The target is a cystatin domain-containing protein from Anopheles: MAEEQQKEELCGGVQAEDDLQNPEHDKRITTALATTDGHAGKSYKMHSVTKQVVAGMKYVYIISFESDDSDQKYMISVWERPWLKDPAEAQIITFKEYTPNE

The starting binder is a nanobody: QVQLVESGGGLVQPGGSLRLSCAASGITIRDNPMGWYRQAPGKQRELVARSVEGLKDIYADSVKGRFTISRDNDKSTVYLQMNSLKPEDTAVYYCNIVIFDDKRGTISESWGQGTQVTVSS

Here is the predicted structure of the unmutated complex.
Amino acid sequence: MAEEQQKEELCGGVQAEDDLQNPEHDKRITTALATTDGHAGKSYKMHSVTKQVVAGMKYVYIISFESDDSDQKYMISVWERPWLKDPAEAQIITFKEYTPNE
Amino acid sequence: QVQLVESGGGLVQPGGSLRLSCAASGITIRDNPMGWYRQAPGKQRELVARSVEGLKDIYADSVKGRFTISRDNDKSTVYLQMNSLKPEDTAVYYCNIVIFDDKRGTISESWGQGTQVTVSS
């Protein structure tokens, strides 16, 4: 891995994820959707992924549902701290409607 | 400046009920996870319940079916209804908010000062 490249990206900086096909992203999104009230198991399109080194890692996914008639997008934020024993603390999730012009 | 103020703690007999309130100022709570934690003497602080808009509420296994978290976004307040209280529920209860700043990429937390809940005969 390019250690120099990671050091040039400031701690806490947001960066685009270069592999939308990484199965870990689908695992995180699927887990998040299972905790929603009404979106569990829906098929989705992943429009973007960003990641950020924080205390742990923060991932932000922009998705849309293939079943929707509109192009409504949603933002899923996931804060992972894998050293924590309580799963509810090791992964903290938010889910909201996303408007691109914001 | 974000401030959280808990209220509603006290002394109650086993089997009793209490309702905790946490009033937030300096922030809109709708998009932010809010939760209740507790810390008993000599123990680590543990998550009791968490509310996130649009998601199912999360509960510690030890309180499922007895405690209910709820929120009132208009009053910037989160509640914890505690029923069927047991001596094991004795702890200082803290309110927490997790603040996701997606534009700046920061995550921060704010905590209340805590409210004591004592369940004893």
């Amino acid at each position: 891995m390019a250690e120099e490249q990671q050091k040039e990206e400031l701690c806490g900086g947001v960066q685009a994820e270069d592999d939308l096909q990484n199965p870990e992203h689908d695992k995180r999104i699927t887990t998040a959707l299972a905790t929603t009230d009404g979106h569990a198991g829906k098929s989705y399109k992943m429009h973007s992924v960003t990641k950020q080194v924080v205390a742990g890692m923060k991932y932000v996914y922009i998705i849309s549902f293939e079943s929707d008639d509109s192009d409504q997008k949603y933002m899923i934020s996931v804060w992972e701290r894998p050293w924590l024993k309580d799963p509810a603390e090791a992964q903290i999730i938010t889910f909201k409607e996303y408007t691109p012009n914001e | 400046q974000v401030q959280l103020v808990e209220s509603g703690g006290g002394l109650v007999q086993p089997g009793g009920s209490l309702r905790l309130s946490c009033a937030a100022s300096g922030i809109t709570i709708r998009d932010n996870p809010m939760g209740w934690y507790r810390q008993a003497p000599g123990k680590q602080r543990e998550l009791v319940a968490r509310s996130v808009e649009g998601l199912k509420d999360i509960y510690a296994d030890s309180v499922k079916g007895r405690f209910t978290i709820s929120r009132d976004n208009d009053k910037s307040t989160v509640y914890l209804q505690m029923n069927s209280l047991k001596p094991e529920d004795t702890a200082v209860y803290y309110c927490n908010i997790v603040i996701f700043d997606d534009k700046r990429g920061t995550i921060s937390e704010s905590w209340g000062q805590g409210t004591q809940v004592t369940v004893s005969s």

The site is a face of the target's β-sheet, bordered by helices and loops. The binder's CDR3 lies across target Lys58 and Trp79, while CDR2 reaches target Thr35 and Phe95. Between them, binder Arg50 and Tyr37 meet target Glu89. Residues are numbered sequentially along each chain, not by an antibody scheme.

All structures and outcomes here are computed predictions, with no experimental testing behind them. Each trial makes replacements in the reference, the best binder so far, and is compared with it.

## Trial 1: Positions 50 and 56

Changing Arg50 to His and Lys56 to Arg, both in CDR2, makes predicted binding much weaker. Arg50 forms a salt bridge with target Glu89, hydrogen-bonds to the backbone of target Ala88 and rests against target Ile92. The shorter histidine only grazes Ile92, and binder Tyr37 also loses its hydrogen bond to Glu89. Arg56 adds a bond to the target's Ala34 backbone, so the broken network around Glu89 is the likelier cause.

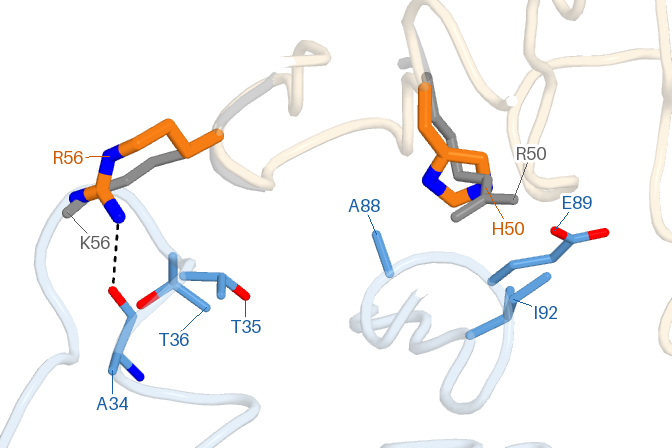
Arg50 to His and Lys56 to Arg near target Ala34, Thr35 and Glu89, with old side chains gray, new ones orange and target residues blue. Dashes in these pictures mark polar contacts in a single prediction; the text follows the consensus of the predictions, so the two can differ.

## Trial 2: Positions 50, 55 and 101

With Arg50 to Asp, Leu55 to Phe and Asp101 to Glu, predicted binding is far weaker. No reliable pose emerges, so the new contacts are unknown. Aspartate would put a negative charge beside target Glu89, and phenylalanine may crowd the space that Leu55 fills among target Thr35, Thr36, Ile93 and Phe95.

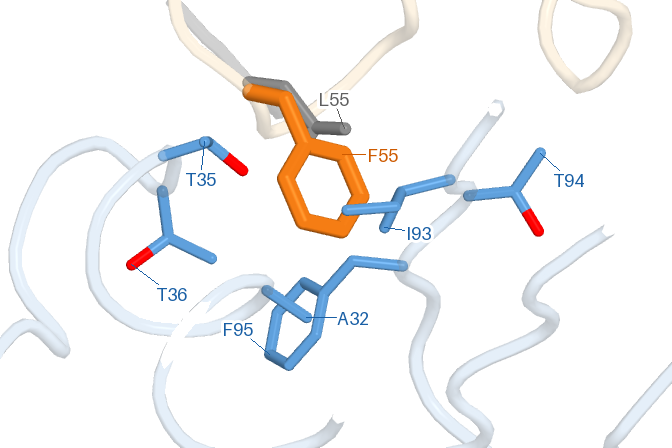
Leu55 to Phe, overlaid on the reference pose near target Thr35, Ile93 and Phe95.

## Trial 3: Positions 50 and 105

Predicted binding is again much weaker with Arg50 to Val and Gly105 to Val. The model cannot place this binder with confidence. Valine cannot reproduce the polar bonds of Arg50, and the second replacement may disturb CDR3 where the Gly105 backbone bonds to target Gln52.

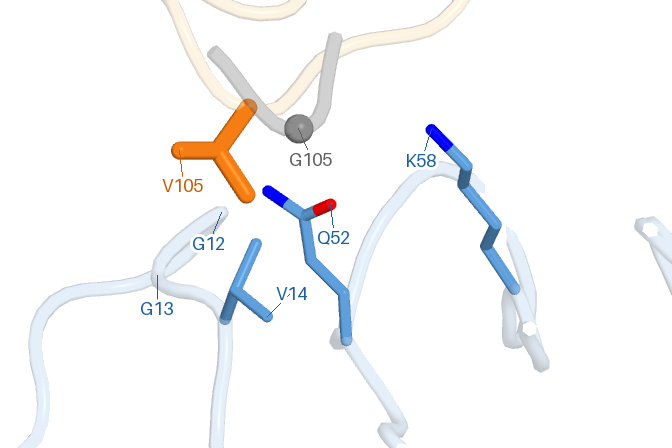
Gly105 to Val, overlaid on the reference pose near target Val14, Gln52 and Lys58.

## Trial 4: Positions 52 and 105

Val52 to Ala and Gly105 to Tyr leave predicted binding about the same. Alanine gives up the valine's contact with target Thr94. Tyrosine keeps the backbone bond to target Gln52 and leans against that residue and target Val14. Position 105 evidently has room for a ring, though a gain there could be masking a loss at 52.

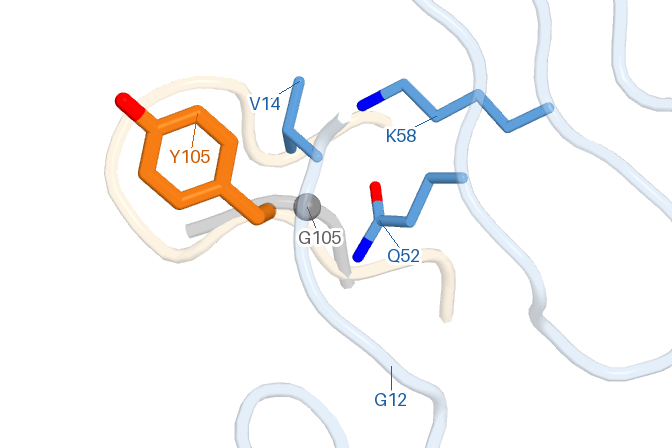
Gly105 to Tyr beside target Val14 and Gln52.

## Trial 5: Positions 50, 55 and 109

Arg50 to Trp, Leu55 to Gln and Glu109 to Met give much weaker predicted binding. There is no dependable pose to inspect. Tryptophan cannot form the salt bridge to target Glu89, glutamine brings a polar group into a largely nonpolar spot, and methionine alters a contact with target Trp79. Any of these could contribute.

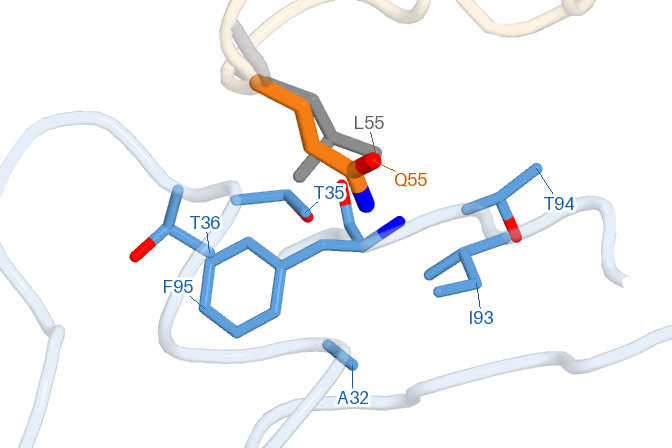
Leu55 to Gln, overlaid on the reference pose near target Thr35, Ile93 and Phe95.

## Trial 6: Positions 53 and 102

Predicted binding is essentially unchanged by Glu53 to Asp and Asp102 to Asn. Either acid at 53 only brushes target Phe95. At 102, a salt bridge with target Lys58 becomes a hydrogen bond, suggesting that this charge is dispensable. The starting binder remains the reference.

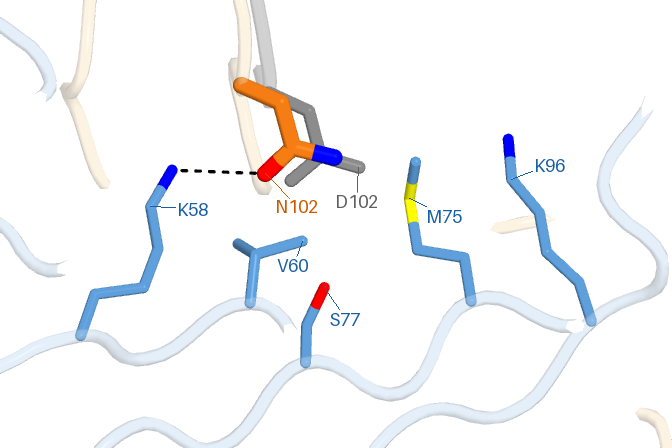
Asp102 to Asn near target Lys58, Met75 and Ser77.

## Trial 7: Positions 33 and 109

After Pro33 to Leu and Glu109 to Arg, predicted binding is far weaker. The binder's placement becomes uncertain. In the reference, Pro33 of CDR1 sits against target Ile92 and Thr94, and Glu109 against target Trp79. Leucine may fit less neatly, or the new arginine may be repelled by nearby target Arg81.

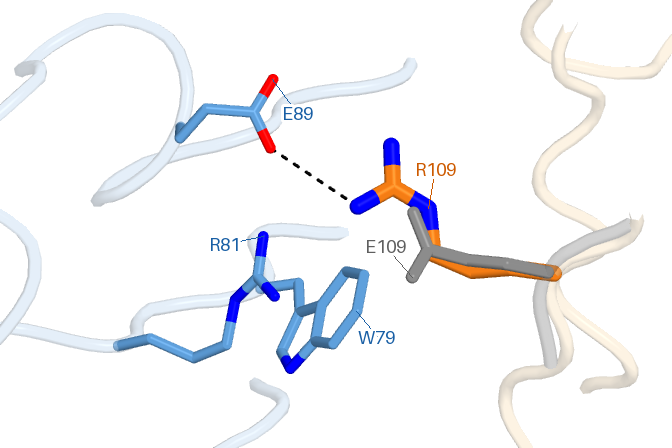
Glu109 to Arg with target Trp79, Arg81 and Glu89.

## Trial 8: Positions 50 and 56

Pairing Arg50 to Val with Lys56 to Gln leads to much weaker predicted binding. No trustworthy pose is found. Lys56 bonds to target Thr35 through its backbone, which glutamine could also do, so suspicion falls mainly on the loss of Arg50.

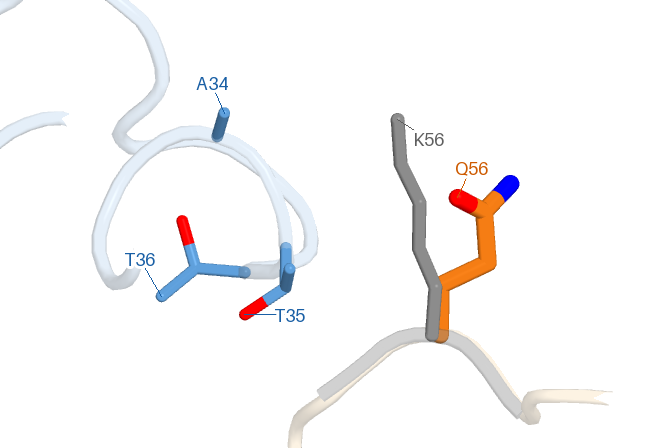
Lys56 to Gln, overlaid on the reference pose near target Ala34, Thr35 and Thr36.

## Trial 9: Positions 54, 103 and 104

With Gly54 to Arg, Lys103 to Arg and Arg104 to Phe, predicted binding is stronger. Lys103 has no lasting contact, whereas Arg103 hydrogen-bonds to target Ser48 and Tyr98 and lies along target Ile62 and Met75. Arginine plausibly suits this patch because its broad tip can both cover nonpolar surface and donate several hydrogen bonds.

Phe104 settles against target Val14, replacing an arginine that made only glancing contacts. Arg54 keeps the backbone bond to target Asp37 and adds contact with target Phe95. Binder Asp102 loses its salt bridge to target Lys58, but its backbone and that of Gly105 now bond to the lysine. The credit cannot be divided, and all three replacements enter the reference.

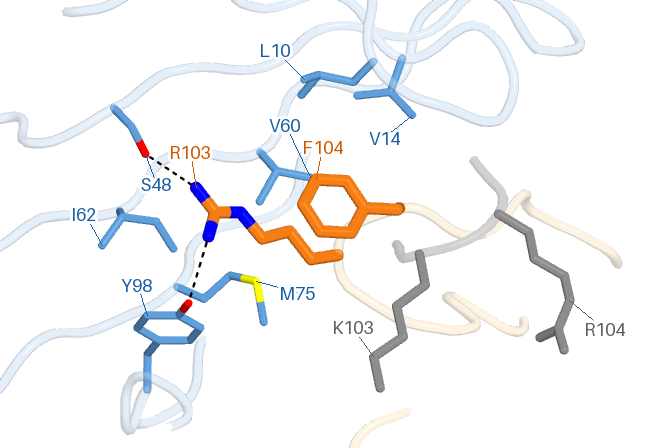
Lys103 to Arg and Arg104 to Phe near target Val14, Ser48, Ile62 and Tyr98, with the old binder overlaid on the new pose.

## Trial 10: Positions 102 and 107

Asp102 to His and Ile107 to Pro make predicted binding stronger. Histidine retains the backbone bond to target Lys58. Proline keeps the isoleucine's contacts with target Lys58 and Trp79 and adds target Val54, while the backbone of binder Arg103 gains a bond to Lys58. Proline's rigid ring may help hold CDR3 in a suitable shape. Both replacements carry forward.

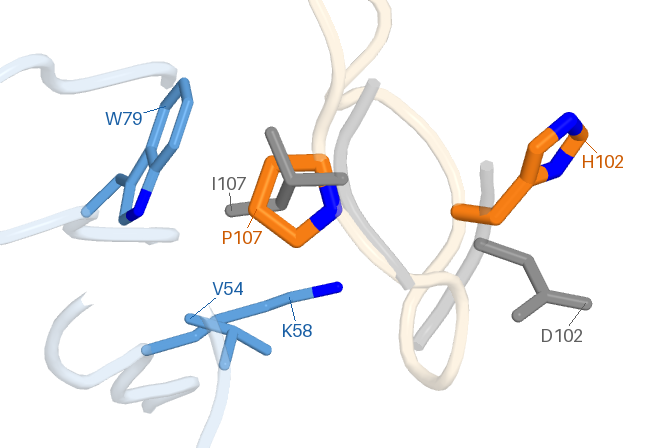
Asp102 to His and Ile107 to Pro around target Val54, Lys58 and Trp79.

## Trial 11: Positions 50, 103 and 107

Predicted binding becomes far weaker with Arg50 to His, Arg103 to Met and Pro107 to Trp. The model settles on no convincing pose. Three well-connected residues change at once: histidine probably falls short of target Glu89, methionine lacks the donors for target Ser48 and Tyr98, and tryptophan is much bulkier than proline.

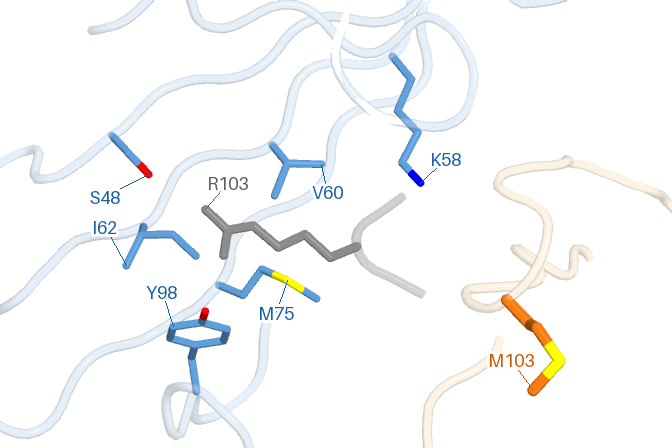
Arg103 to Met, overlaid on the reference pose near target Ser48, Ile62, Met75 and Tyr98.

## Trial 12: Positions 33, 50 and 107

Pro33 to Ile, Arg50 to Lys and Pro107 to Ile yield much weaker predicted binding. Both isoleucines touch the same target residues as the prolines. Lys50 preserves the salt bridge to target Glu89 but loses target Ala88 and Ile92, hinting that charge alone cannot stand in for arginine. Binder His102 also loses its backbone bond to target Lys58, so altered loop shape may share the blame.

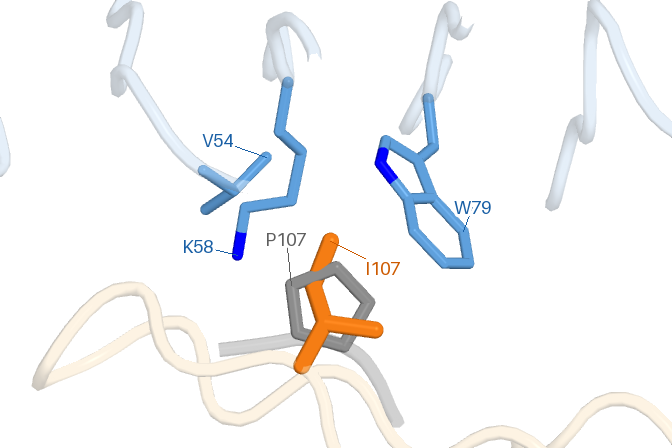
Pro107 to Ile beside target Val54, Lys58 and Trp79.

## Trial 13: Positions 31 and 54

Predicted binding is weaker with Asp31 to Lys and Arg54 to Ile. In the reference, Asp31 forms a salt bridge with target Lys96, and lysine turns this into a meeting of positive charges. Ile54 only skims target Phe95, which the arginine lies against. Both changes plausibly cost something.

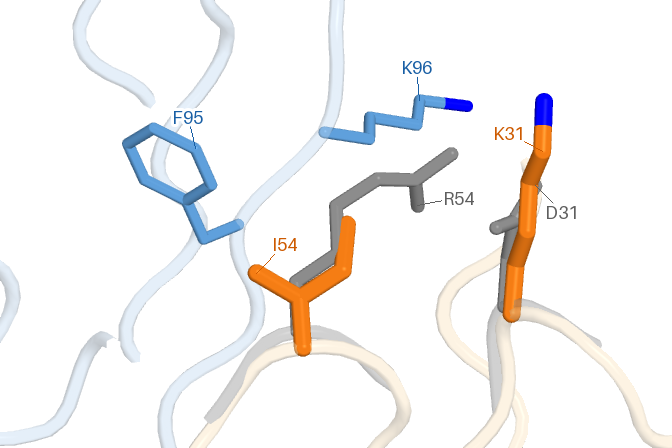
Asp31 to Lys and Arg54 to Ile near target Phe95 and Lys96.

## Trial 14: Positions 99 and 100

Ile99 to Val and Phe100 to Asn give stronger predicted binding. Neither residue at 99 makes steady contact with the target. Phe100 touches a broad patch including target Lys58, Ser77, Trp79 and Ile92, while asparagine trades this for hydrogen bonds to Lys58 and Ser77. Satisfying these polar groups may be worth more than covering them with a ring, although an indirect effect of Val99 is possible. Both join the reference.

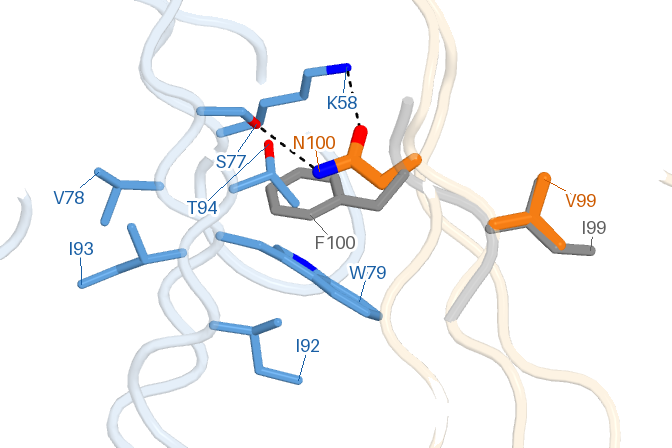
Ile99 to Val and Phe100 to Asn near target Lys58, Ser77 and Trp79.

## Trial 15: Positions 31 and 55

With Asp31 to Ser and Leu55 to Tyr, predicted binding is much weaker. The binder adopts a different pose, in which Ser31 touches target Lys27 and the salt bridge to target Lys96 is gone. Tyr55 still meets target Thr35 and Ile93 but misses Thr36 and Phe95. The ring may be too large for the leucine's niche.

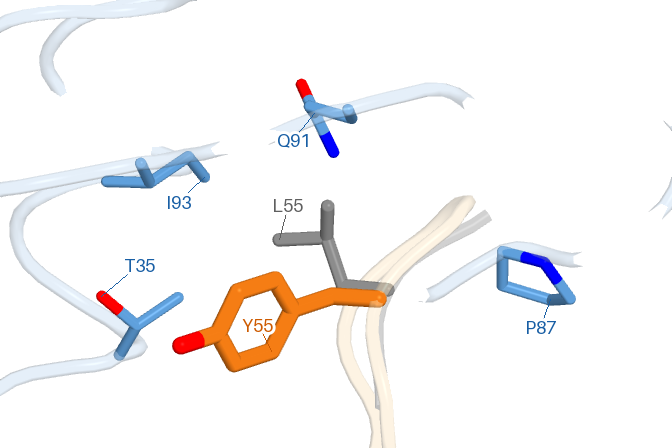
Leu55 to Tyr near target Thr35, Pro87 and Ile93, with the old binder overlaid on the new pose.

## Trial 16: Positions 56 and 107

Lys56 to Trp and Pro107 to Tyr leave predicted binding far weaker. Without a reliable pose, the cause is uncertain. Large rings may crowd target Thr35 at position 56, or target Val54, Lys58 and Trp79 at position 107.

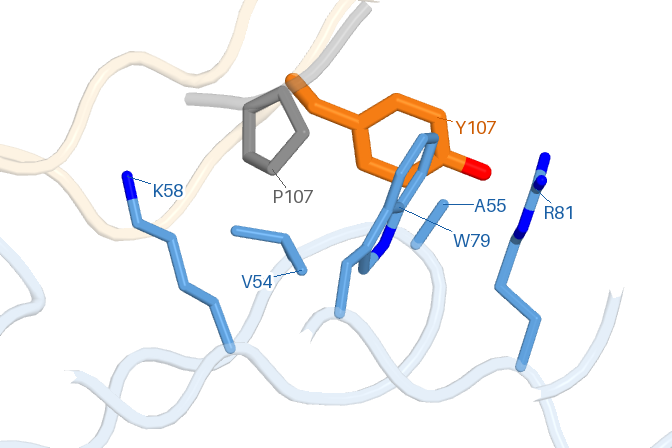
Pro107 to Tyr, overlaid on the reference pose near target Val54, Lys58 and Trp79.

## Trial 17: Positions 100 and 103

Changing Asn100 to Tyr and Arg103 to Phe makes predicted binding weaker. Tyr100 touches target Lys58 and Thr94 but lacks the asparagine's hydrogen bonds. Of the arginine's partners, Phe103 keeps only target Met75. Binder Asp31 and Asp101 also lose contacts with target Lys96. The rings seem unable to make up for the polar bonds they displace.

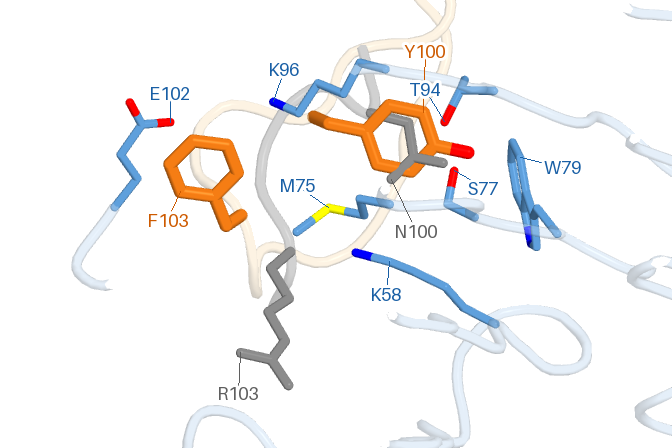
Asn100 to Tyr and Arg103 to Phe near target Lys58, Met75, Thr94 and Lys96.

## What the target wants

The best design comes from trial 14 and carries Arg54, Val99, Asn100, His102, Arg103, Phe104 and Pro107. Its interface is modelled with confidence, and its predicted binding is much stronger than that of the starting binder.

Its sequence is: QVQLVESGGGLVQPGGSLRLSCAASGITIRDNPMGWYRQAPGKQRELVARSVERLKDIYADSVKGRFTISRDNDKSTVYLQMNSLKPEDTAVYYCNIVVNDHRFGTPSESWGQGTQVTVSS

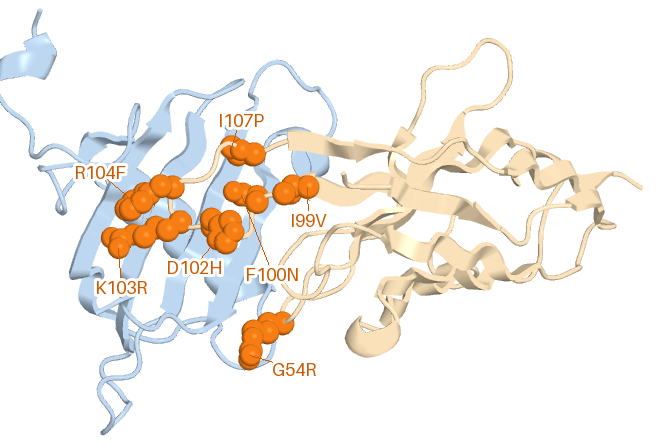
The final complex, with the target pale blue, the binder pale orange and side chains that differ from the start as orange spheres.

The predictions favor keeping binder Arg50, alongside Tyr37, facing target Glu89. Every variant without this arginine has much weaker predicted binding, though each also carries other replacements. They also favor an acid at binder position 31 opposite target Lys96, proline at 33 against target Ile92 and Thr94, and leucine at 55 against target Ile93 and Phe95.

In CDR3, the favored pattern is a small polar residue at 100 for target Lys58 and Ser77, arginine at 103 for target Ser48 and Tyr98, a nonpolar ring at 104 for target Val14, and compact proline at 107 beside target Trp79. The loop's backbone supplies several bonds to target Lys58, and position 102 appears not to need a negative charge.

The predictions argue against positive charges near target Lys96 or Arg81, large aromatic rings at binder positions 55 and 107, and trading the hydrogen bonds at 100 and 103 for bulk. Because replacements always come in groups here, each preference remains an inference.